# Editing a minibinder against a Psychromonas AAA-type ATPase domain

The target was an ATPase AAA-type core domain-containing protein from Psychromonas, possibly a single domain of it. Its binding site comprised an N-terminal strand, the helix following it, and loop, helix and strand residues near the C-terminus. The binder, a 66-residue minibinder, approached mainly through helix 2, with support from helix 3.

Target sequence: MLIVEYLSKSYHRFLPDLAEHANLKSRFLITLNGPSSSELSAIIGDINSLTNKSVQVSTAILDKETNQGVGEIFQKAKVSRDILLFSGADSLLEKRAGIRGSHDRDASFDLNELQKNIANHDGIVILATDKKQILTSSMSSKVNVLIRFPVADK

Starting binder: SIKAFFDKLIKIAEERGSDYSVDYLEYYKEALDKDPIEALKQAIKYIKNYDEDIAKELEKILEANQ

Modelled complex:
């Protein structure tokens, strides 16, 4: 897993490589680690600029409705060659730490279908979390690039 | 503490322009709270490709804590 900080030398070096991966139709998994709304919009803008609008970014919020239709989302992306971006992907990227004696989670939707589609997709998938996270070792082995965002004062 | 050691290594990496090592050290420093041994192993695994000297310092700390 490559780790880069947003707007660093490493970030600017990485962006042209992303455009190359999109053209090669190779599997590539990126994690955006807790971007603000403006940072997310800026990264999408950077990607669009570098691909010369030949590759679009298709954005969805990860929720029950999106997850129920995820197979269709991936099938459409296979044809369009769009980069897929799922926001709100916190549950997918973290092992929920059980507090000792914790028994229940709120009703959550099953992410197995999403994980299967990510593993089998010959294209770029971006998972954006709402909060900054440390990935499990399992997810670190599956993610190609993690983009860190600077911590604001306070 | 291991976090204080990471802070020293981050300063060294910044001073010599080891940009990838800085990014890995910052990330895995936060991982120390959850699992310090795993965080050290992961940091070493990636940093040895960019900065062998920093990776060797991390290896010494890993050995001292196993």
């Amino acid at each position: 897993m490559l780790i880069v900080e947003y707007l660093s030398k490493s970030y600017h070096r990485f962006l042209p490589d992303l455009a190359e991966h999109a053209n090669l139709k190779s599997r590539f998994l990126i994690t955006l680690n807790g971007p603000s709304s403006s940072e997310l919009s800026a990264i999408i803008g950077d990607i669009n600029s570098l691909t010369n609008k030949s590759v679009q970014v298709s954005t969805a919020i990860l929720d029950k409705e999106t997850n129920q239709g995820v197979g269709e989302i991936f099938q459409k992306a296979k044809v369009s060659r769009d980069i897929l971006l799922f926001s709100g992907a916190d549950s997918l990227l973290e092992k929920r730490a059980g507090i000792r004696g914790s028994h229940d989670r709120d009703a959550s939707f099953d992410l197995n279908e999403l994980q299967k589609n990510i593993a089998n997709h010959d294209g770029i998938v971006i998972l954006a979390t709402d909060k900054k996270q440390i990935l499990t070792s399992s997810m670190s082995s599956k993610v190609n690039v993690l983009i860190r965002f600077p911590v604001a004062d306070k | 503490s291991i976090k204080a050691f990471f802070d020293k290594l981050i300063k060294i990496a910044e001073e010599r322009g080891s940009d990838y090592s800085v990014d890995y050290l910052e990330y895995y420093k936060e991982a120390l709270d959850k699992d310090p041994i795993e965080a050290l192993k992961q940091a070493i695994k990636y940093i040895k490709n960019y900065d062998e000297d920093i990776a060797k310092e991390l290896e010494k700390i890993l050995e001292a804590n196993q």

All structures and binding outcomes described here were computed, not measured. Each round tested one binder edit against the baseline, the best design up to that point.

## Round 1: Tyr27Val

Tyr27, in helix 2, packed against target Ile3, Ile134, Leu146 and Arg148 and hydrogen-bonded to the backbone of Leu135. With valine there, affinity was predicted to decrease, and the edit was dropped. No reliable binding pose emerged. Valine probably fell short of this largely hydrophobic patch, and it has no hydroxyl.

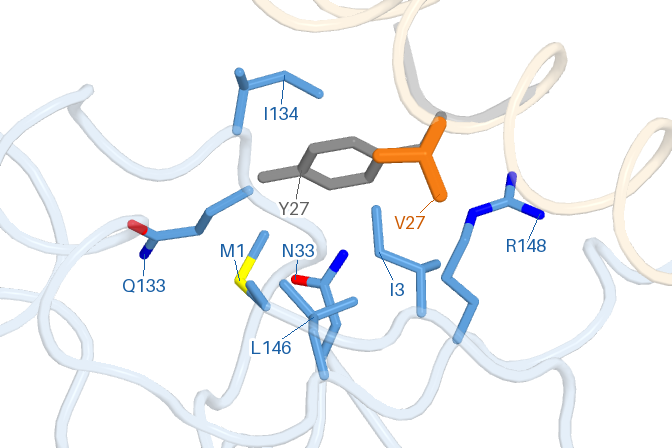
Tyr27Val overlaid on the baseline pose near target Ile3, Ile134 and Leu146, with the old side chain gray, the new one orange and target residues blue. Each close-up shows one of several predicted models, with close polar atoms joined by dashes; the text counts only contacts that most of the models share.

## Round 2: Glu26Lys

Glu26, in helix 2, only grazed target Arg148. In the model, lysine left the binder better at binding, and this variant became the baseline. Lys26 formed a salt bridge with target Glu5, which apparently outweighed the loss of packing between binder Tyr27 and target Arg148.

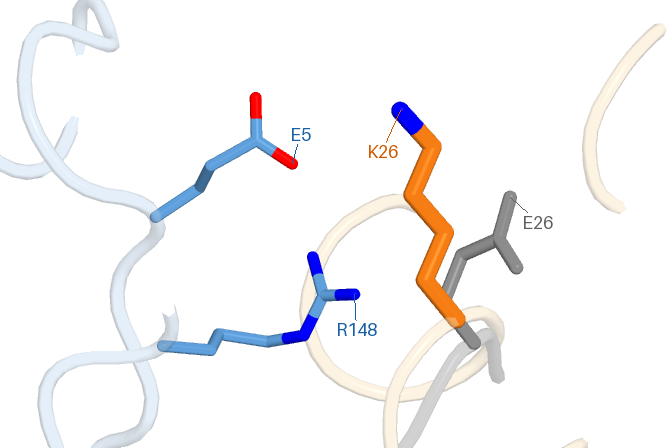
Glu26Lys with target Glu5 and Arg148.

## Round 3: Glu30Gln

Glu30, in helix 2, had formed a salt bridge with target Arg148 in the starting design but now only brushed Ile134. Once glutamine was in the sequence, predicted affinity was far lower, and the edit was discarded. The binder could not be placed with confidence. Since glutamine is similar in size, the lost charge was the likely cause.

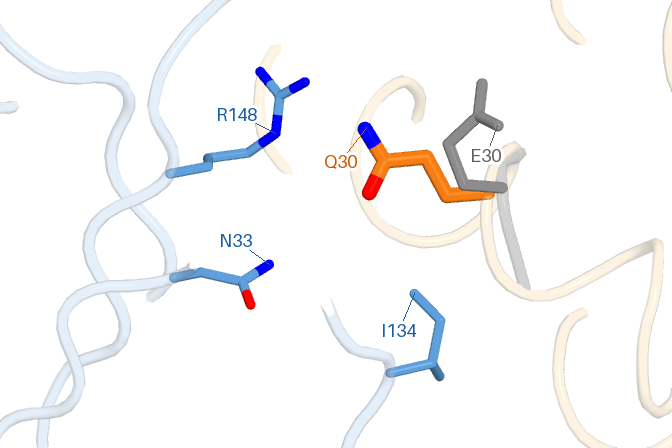
Glu30Gln overlaid on the baseline pose near target Ile134 and Arg148.

## Round 4: Glu30Arg

The same lightly contacting glutamate was changed to arginine. With this edit in place, modelled binding fell sharply, so Glu30 stayed. Again the pose was uncertain. Both substitutions suggested that a negative charge near target Arg148 mattered even without a steady salt bridge.

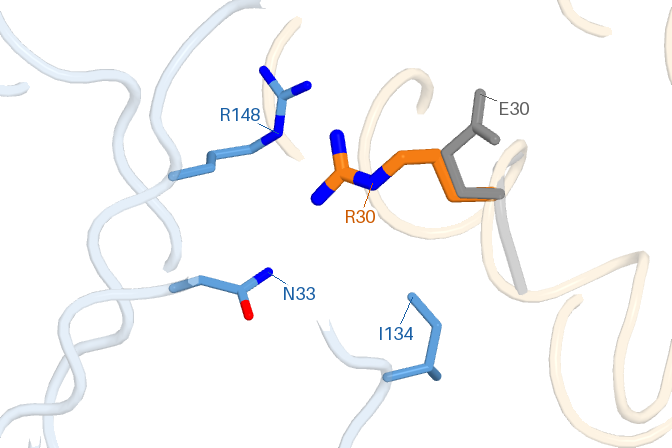
Glu30Arg overlaid on the baseline pose near target Ile134 and Arg148.

## Round 5: Asp23Arg

Asp23, in helix 2, packed against target Val4 and Glu5 and hydrogen-bonded to Ser10 and the Glu5 backbone, despite lying near Glu5's like charge. Predicted affinity after the change to arginine was greatly reduced, and the edit was rejected. No dependable pose was found. Arginine could in principle pair with Glu5, but was probably too bulky and could not accept hydrogen bonds as aspartate did.

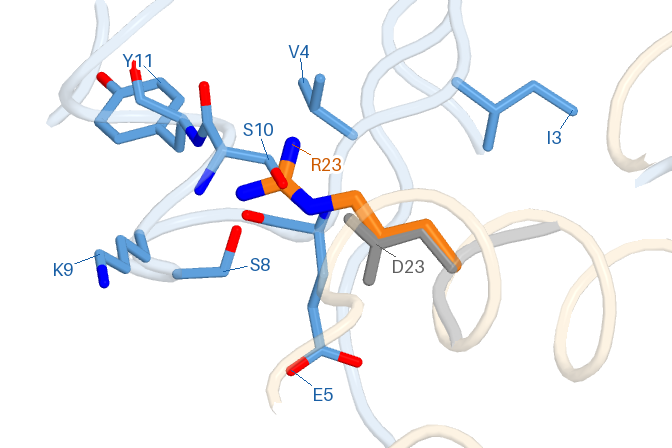
Asp23Arg overlaid on the baseline pose near target Val4, Glu5 and Ser10.

## Round 6: Tyr20Ser

Tyr20, in helix 2, lay against target Leu2, Ser10 and Arg13. Following the change to serine, the binder was expected to bind more weakly, and tyrosine was retained. The model settled on no clear pose, plausibly because serine could not cover the surface between the target's strand and helix.

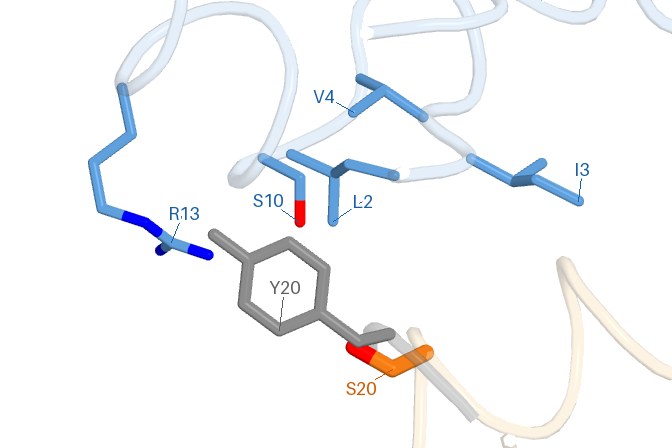
Tyr20Ser with target Leu2, Ser10 and Arg13.

## Round 7: Tyr27Arg

Tyr27 still contacted target Ile3, Ile134, Leu146 and the Leu135 backbone. With arginine substituted, affinity was predicted to decrease steeply, and the baseline stood. The variant lacked a trustworthy pose. Arginine had the reach, but presumably brought an unwelcome charge among hydrophobic residues and near target Arg148.

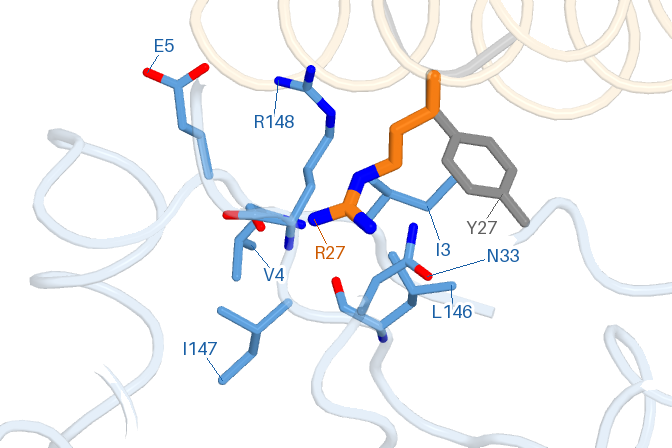
Tyr27Arg overlaid on the baseline pose near target Ile3, Leu146 and Arg148.

## Round 8: Tyr28Arg

Tyr28, in helix 2, rested on target Ile3. In the model, arginine left the binder much worse at binding and was not kept. Docking became uncertain, perhaps because a flexible, charged side chain covered isoleucine poorly.

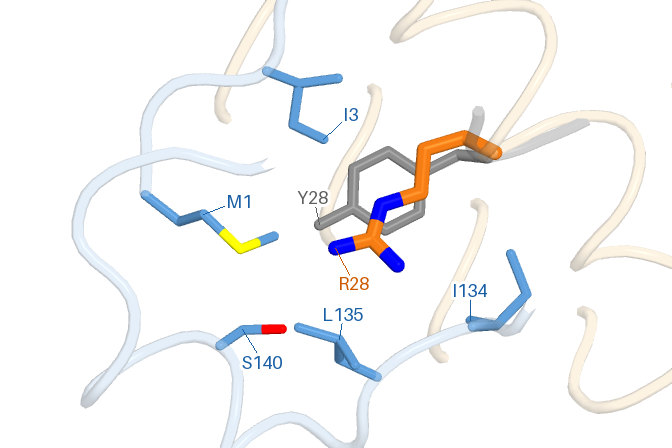
Tyr28Arg overlaid on the baseline pose near target Met1, Ile3 and Ile134.

## Round 9: Asp23Thr

Asp23, hydrogen-bonded to target Ser10 and the Glu5 backbone, was changed to threonine. Once this edit was made, computed affinity was far lower, so aspartate remained. No convincing pose resulted. Because a small replacement fared as poorly as a large one, the carboxylate's hydrogen bonds seemed to matter more than its repulsion from Glu5.

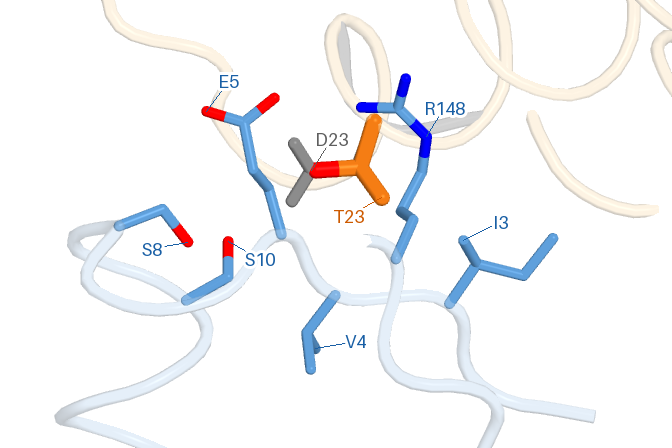
Asp23Thr overlaid on the baseline pose near target Glu5, Ser8 and Ser10.

## Round 10: Ala31Ser

Ala31, in helix 2, packed against target Ile134. With serine in place, predicted binding fell, and the edit was set aside. The binder's position was poorly defined. A hydroxyl probably suited this nonpolar contact badly, and serine also favors helices less than alanine does.

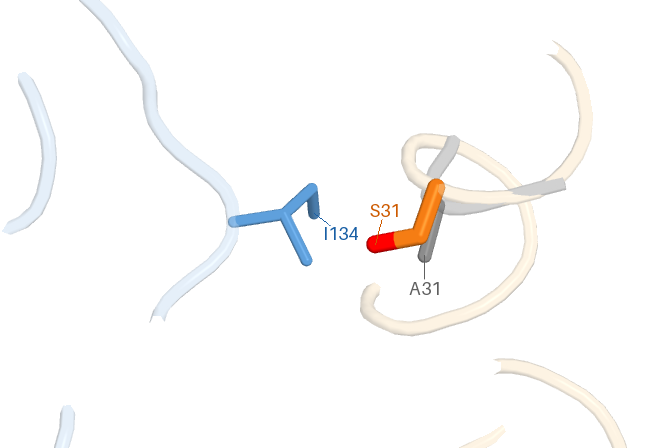
Ala31Ser overlaid on the baseline pose near target Ile134.

## Round 11: Tyr28Asn

Tyr28, the ring against target Ile3, was changed to asparagine. Expected affinity after the edit was reduced, and the baseline was unchanged. The pose was again unreliable. Together with round 8, this suggested that the position needed a broad, mostly nonpolar surface.

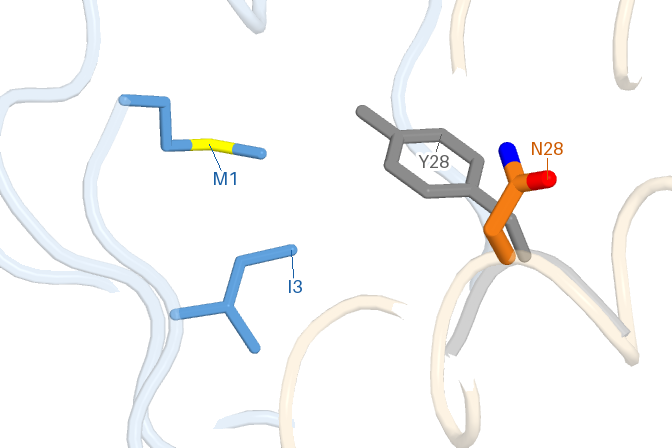
Tyr28Asn with target Met1 and Ile3.

## Round 12: Asp19Ser

Asp19, in helix 2, packed against target Lys9 and formed a salt bridge with Arg13. Following the change to serine, the binder was predicted to bind more weakly, so Asp19 was kept. Ser19 hydrogen-bonded to target Ser10 instead, which apparently did not replace an acid beside this basic patch.

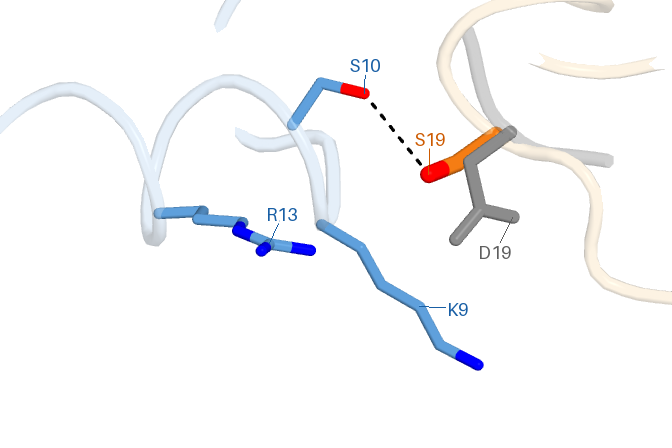
Asp19Ser with target Lys9, Ser10 and Arg13.

## Round 13: Tyr27Trp

Tyr27, seated among target Ile3, Ile134 and Leu146, was changed to a larger aromatic residue. With tryptophan, affinity was predicted to decrease markedly, and the edit was abandoned. No credible pose was obtained. All three replacements removed the hydroxyl and changed the shape, so tyrosine's fit, its bond to the target Leu135 backbone, or both probably mattered.

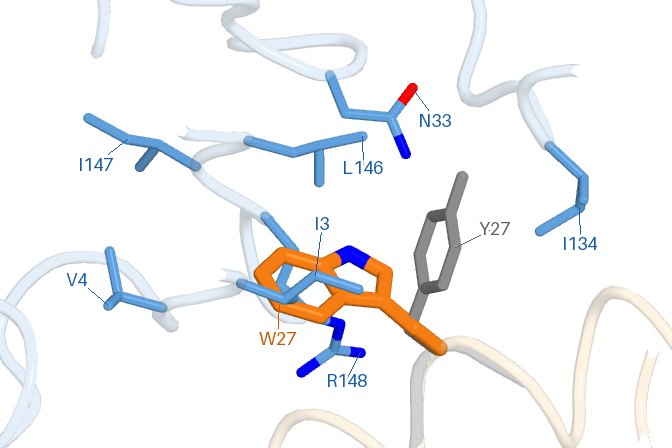
Tyr27Trp overlaid on the baseline pose near target Ile3, Ile134 and Leu146.

## Round 14: Lys34Val

Lys34, in helix 2, made no consistent contact with the target. In the model, valine left the binder much better at binding, and it joined Lys26 in the baseline. Val34 packed against target Ile134, likely extending the hydrophobic contact already made by binder Tyr27 and Ala31.

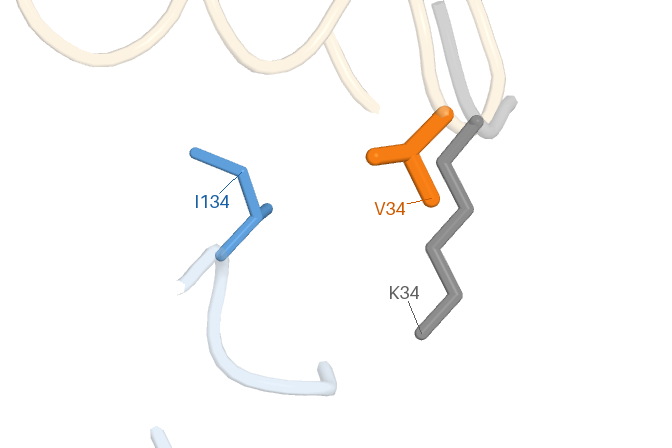
Lys34Val with target Ile134.

## Round 15: Lys26Glu

Lys26 formed a salt bridge with target Glu5 and now also packed against Arg148. Once glutamate was restored, predicted affinity was lower, so lysine stayed. Glu26 kept the Arg148 packing but lost the salt bridge. Binder Tyr27 regained target Arg148, while binder Asp23 traded its Glu5 packing and Ser8 hydrogen bond for contact with Ile3. As in round 2, a positive charge appeared preferable near target Glu5.

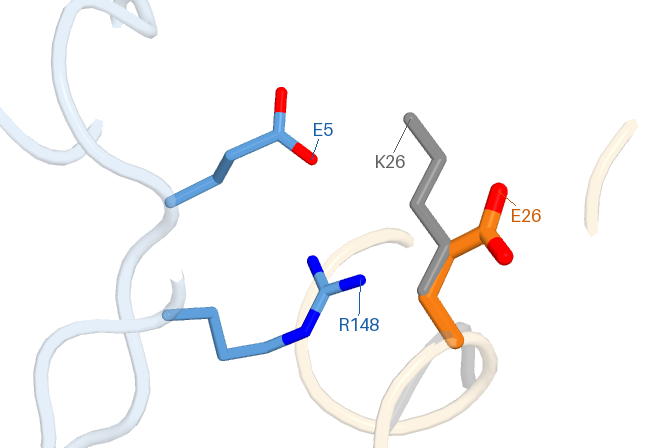
Lys26Glu with target Glu5 and Arg148.

## Round 16: Tyr24Gln

Tyr24, in helix 2, packed against target Leu2 and Ile3 and hydrogen-bonded to the Met1 backbone. With glutamine in place, modelled binding rose, and the edit was carried forward. Gln24 gave up Leu2 but kept the other contacts and added a hydrogen bond to the Ile3 backbone. Its amide, both donor and acceptor, probably suited the exposed strand edge. Elsewhere, binder Asp19 lost its salt bridge with target Arg13, while binder Asp19, Tyr27 and Gln42 gained packing against target Ser10, Arg148 and Ser137, respectively.

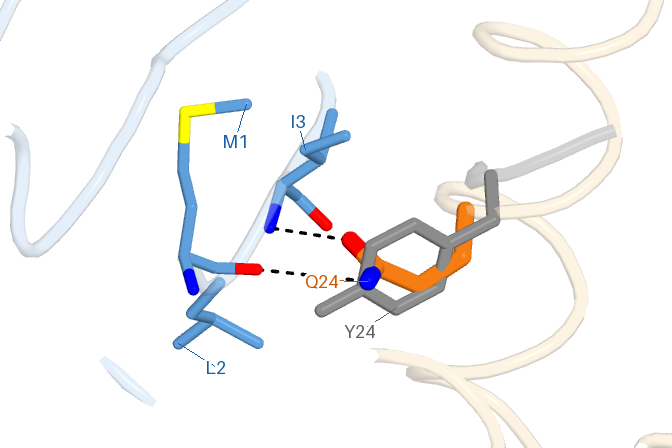
Tyr24Gln with target Met1, Leu2 and Ile3.

## Round 17: Glu38Thr

Glu38, in helix 3, only skimmed target Ser137. Predicted affinity after the change to threonine was essentially unchanged, and the baseline was retained. Thr38 touched Ser137 just as lightly, suggesting that this position contributed little.

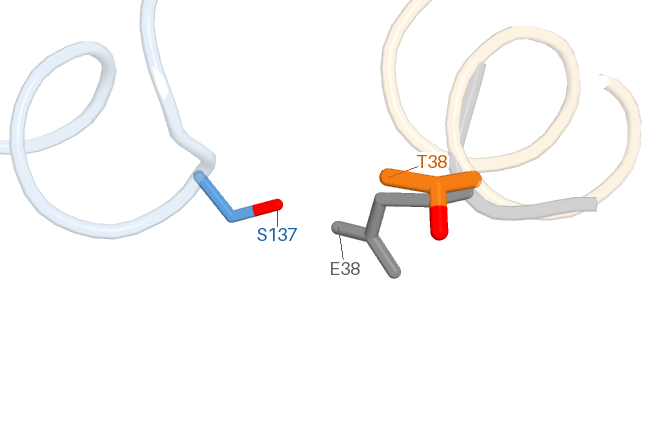
Glu38Thr with target Ser137.

## Round 18: Tyr50Leu

Tyr50, in helix 3, packed against target Leu2. Following the change to leucine, the binder was predicted to bind far more weakly, and the edit was not adopted. Leu50 made no lasting target contact, probably for lack of reach. Binder Asp19, Asp23 and Gln24 lost their respective contacts with target Ser10, Ser8 and the Ile3 backbone. Binder Asp19 regained its salt bridge with target Arg13, and binder Lys26 and Glu30 gained packing on target Arg148 and Lys132, evidently without compensating.

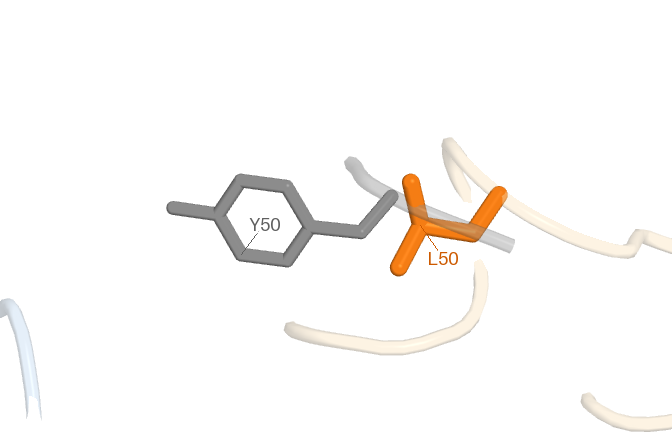
Tyr50Leu with the baseline binder overlaid on the new pose and no target residue close enough to draw.

## Round 19: Glu63Lys

Glu63, in helix 4, had no stable contact with the target. With lysine, affinity was predicted to stay about the same, and the edit was not retained. Lys63 also made no regular contact, consistent with a position outside the interface.

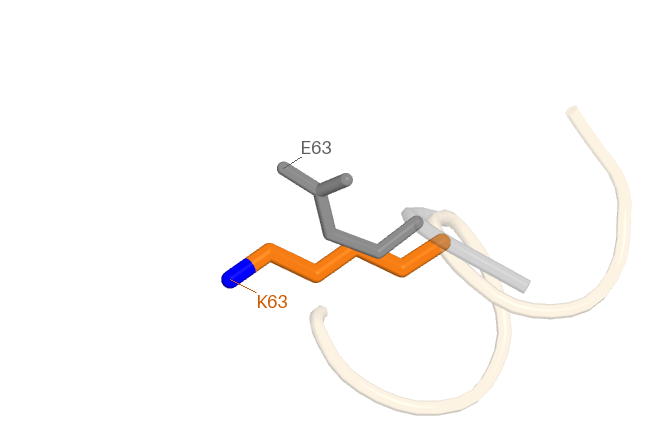
Glu63Lys, with no target residue close enough to draw.

## Final design

The best design carried Glu26Lys, Lys34Val and Tyr24Gln. It was predicted to bind far better than the starting design, with a confidently modelled interface.

Final binder: SIKAFFDKLIKIAEERGSDYSVDQLKYYKEALDVDPIEALKQAIKYIKNYDEDIAKELEKILEANQ

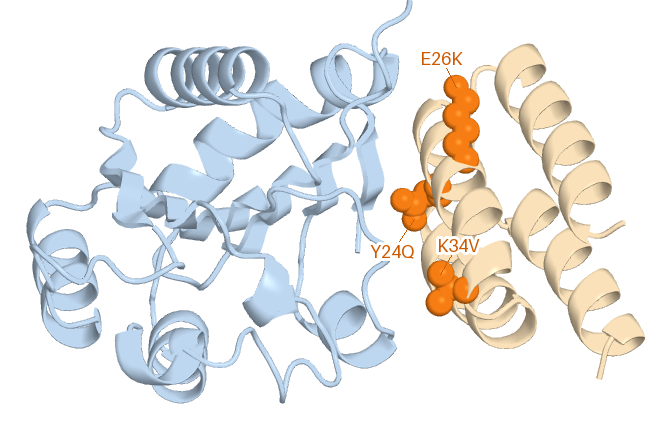
The final complex, with the target pale blue, the binder pale orange and side chains that differ from the start as orange spheres.

## What the predictions favored

The predictions favored nonpolar cover for target Ile3, Ile134 and Leu146: binder Tyr27, whose hydroxyl also reached the Leu135 backbone, supported by Tyr28, Ala31 and Val34. Target Leu2 was well served by the rings of binder Tyr20 and Tyr50. The target's N-terminal strand offered backbone hydrogen bonds, met by binder Asp23 and Gln24.

The preferred binder charges were acids at 19, near target Lys9 and Arg13, and at 30, which paired with target Arg148 in the final model. Lysine was favored at 26, although its salt bridge with target Glu5 was not evident in that model. Binder positions 38 and 63 tolerated the substitutions tried.

The predictions argued against replacing binder Tyr27, even with another aromatic residue, shrinking Tyr20 or Tyr50, putting arginine or asparagine at 28 or serine at 31, and removing the acids at 19, 23 or 30, even where a like charge lay nearby.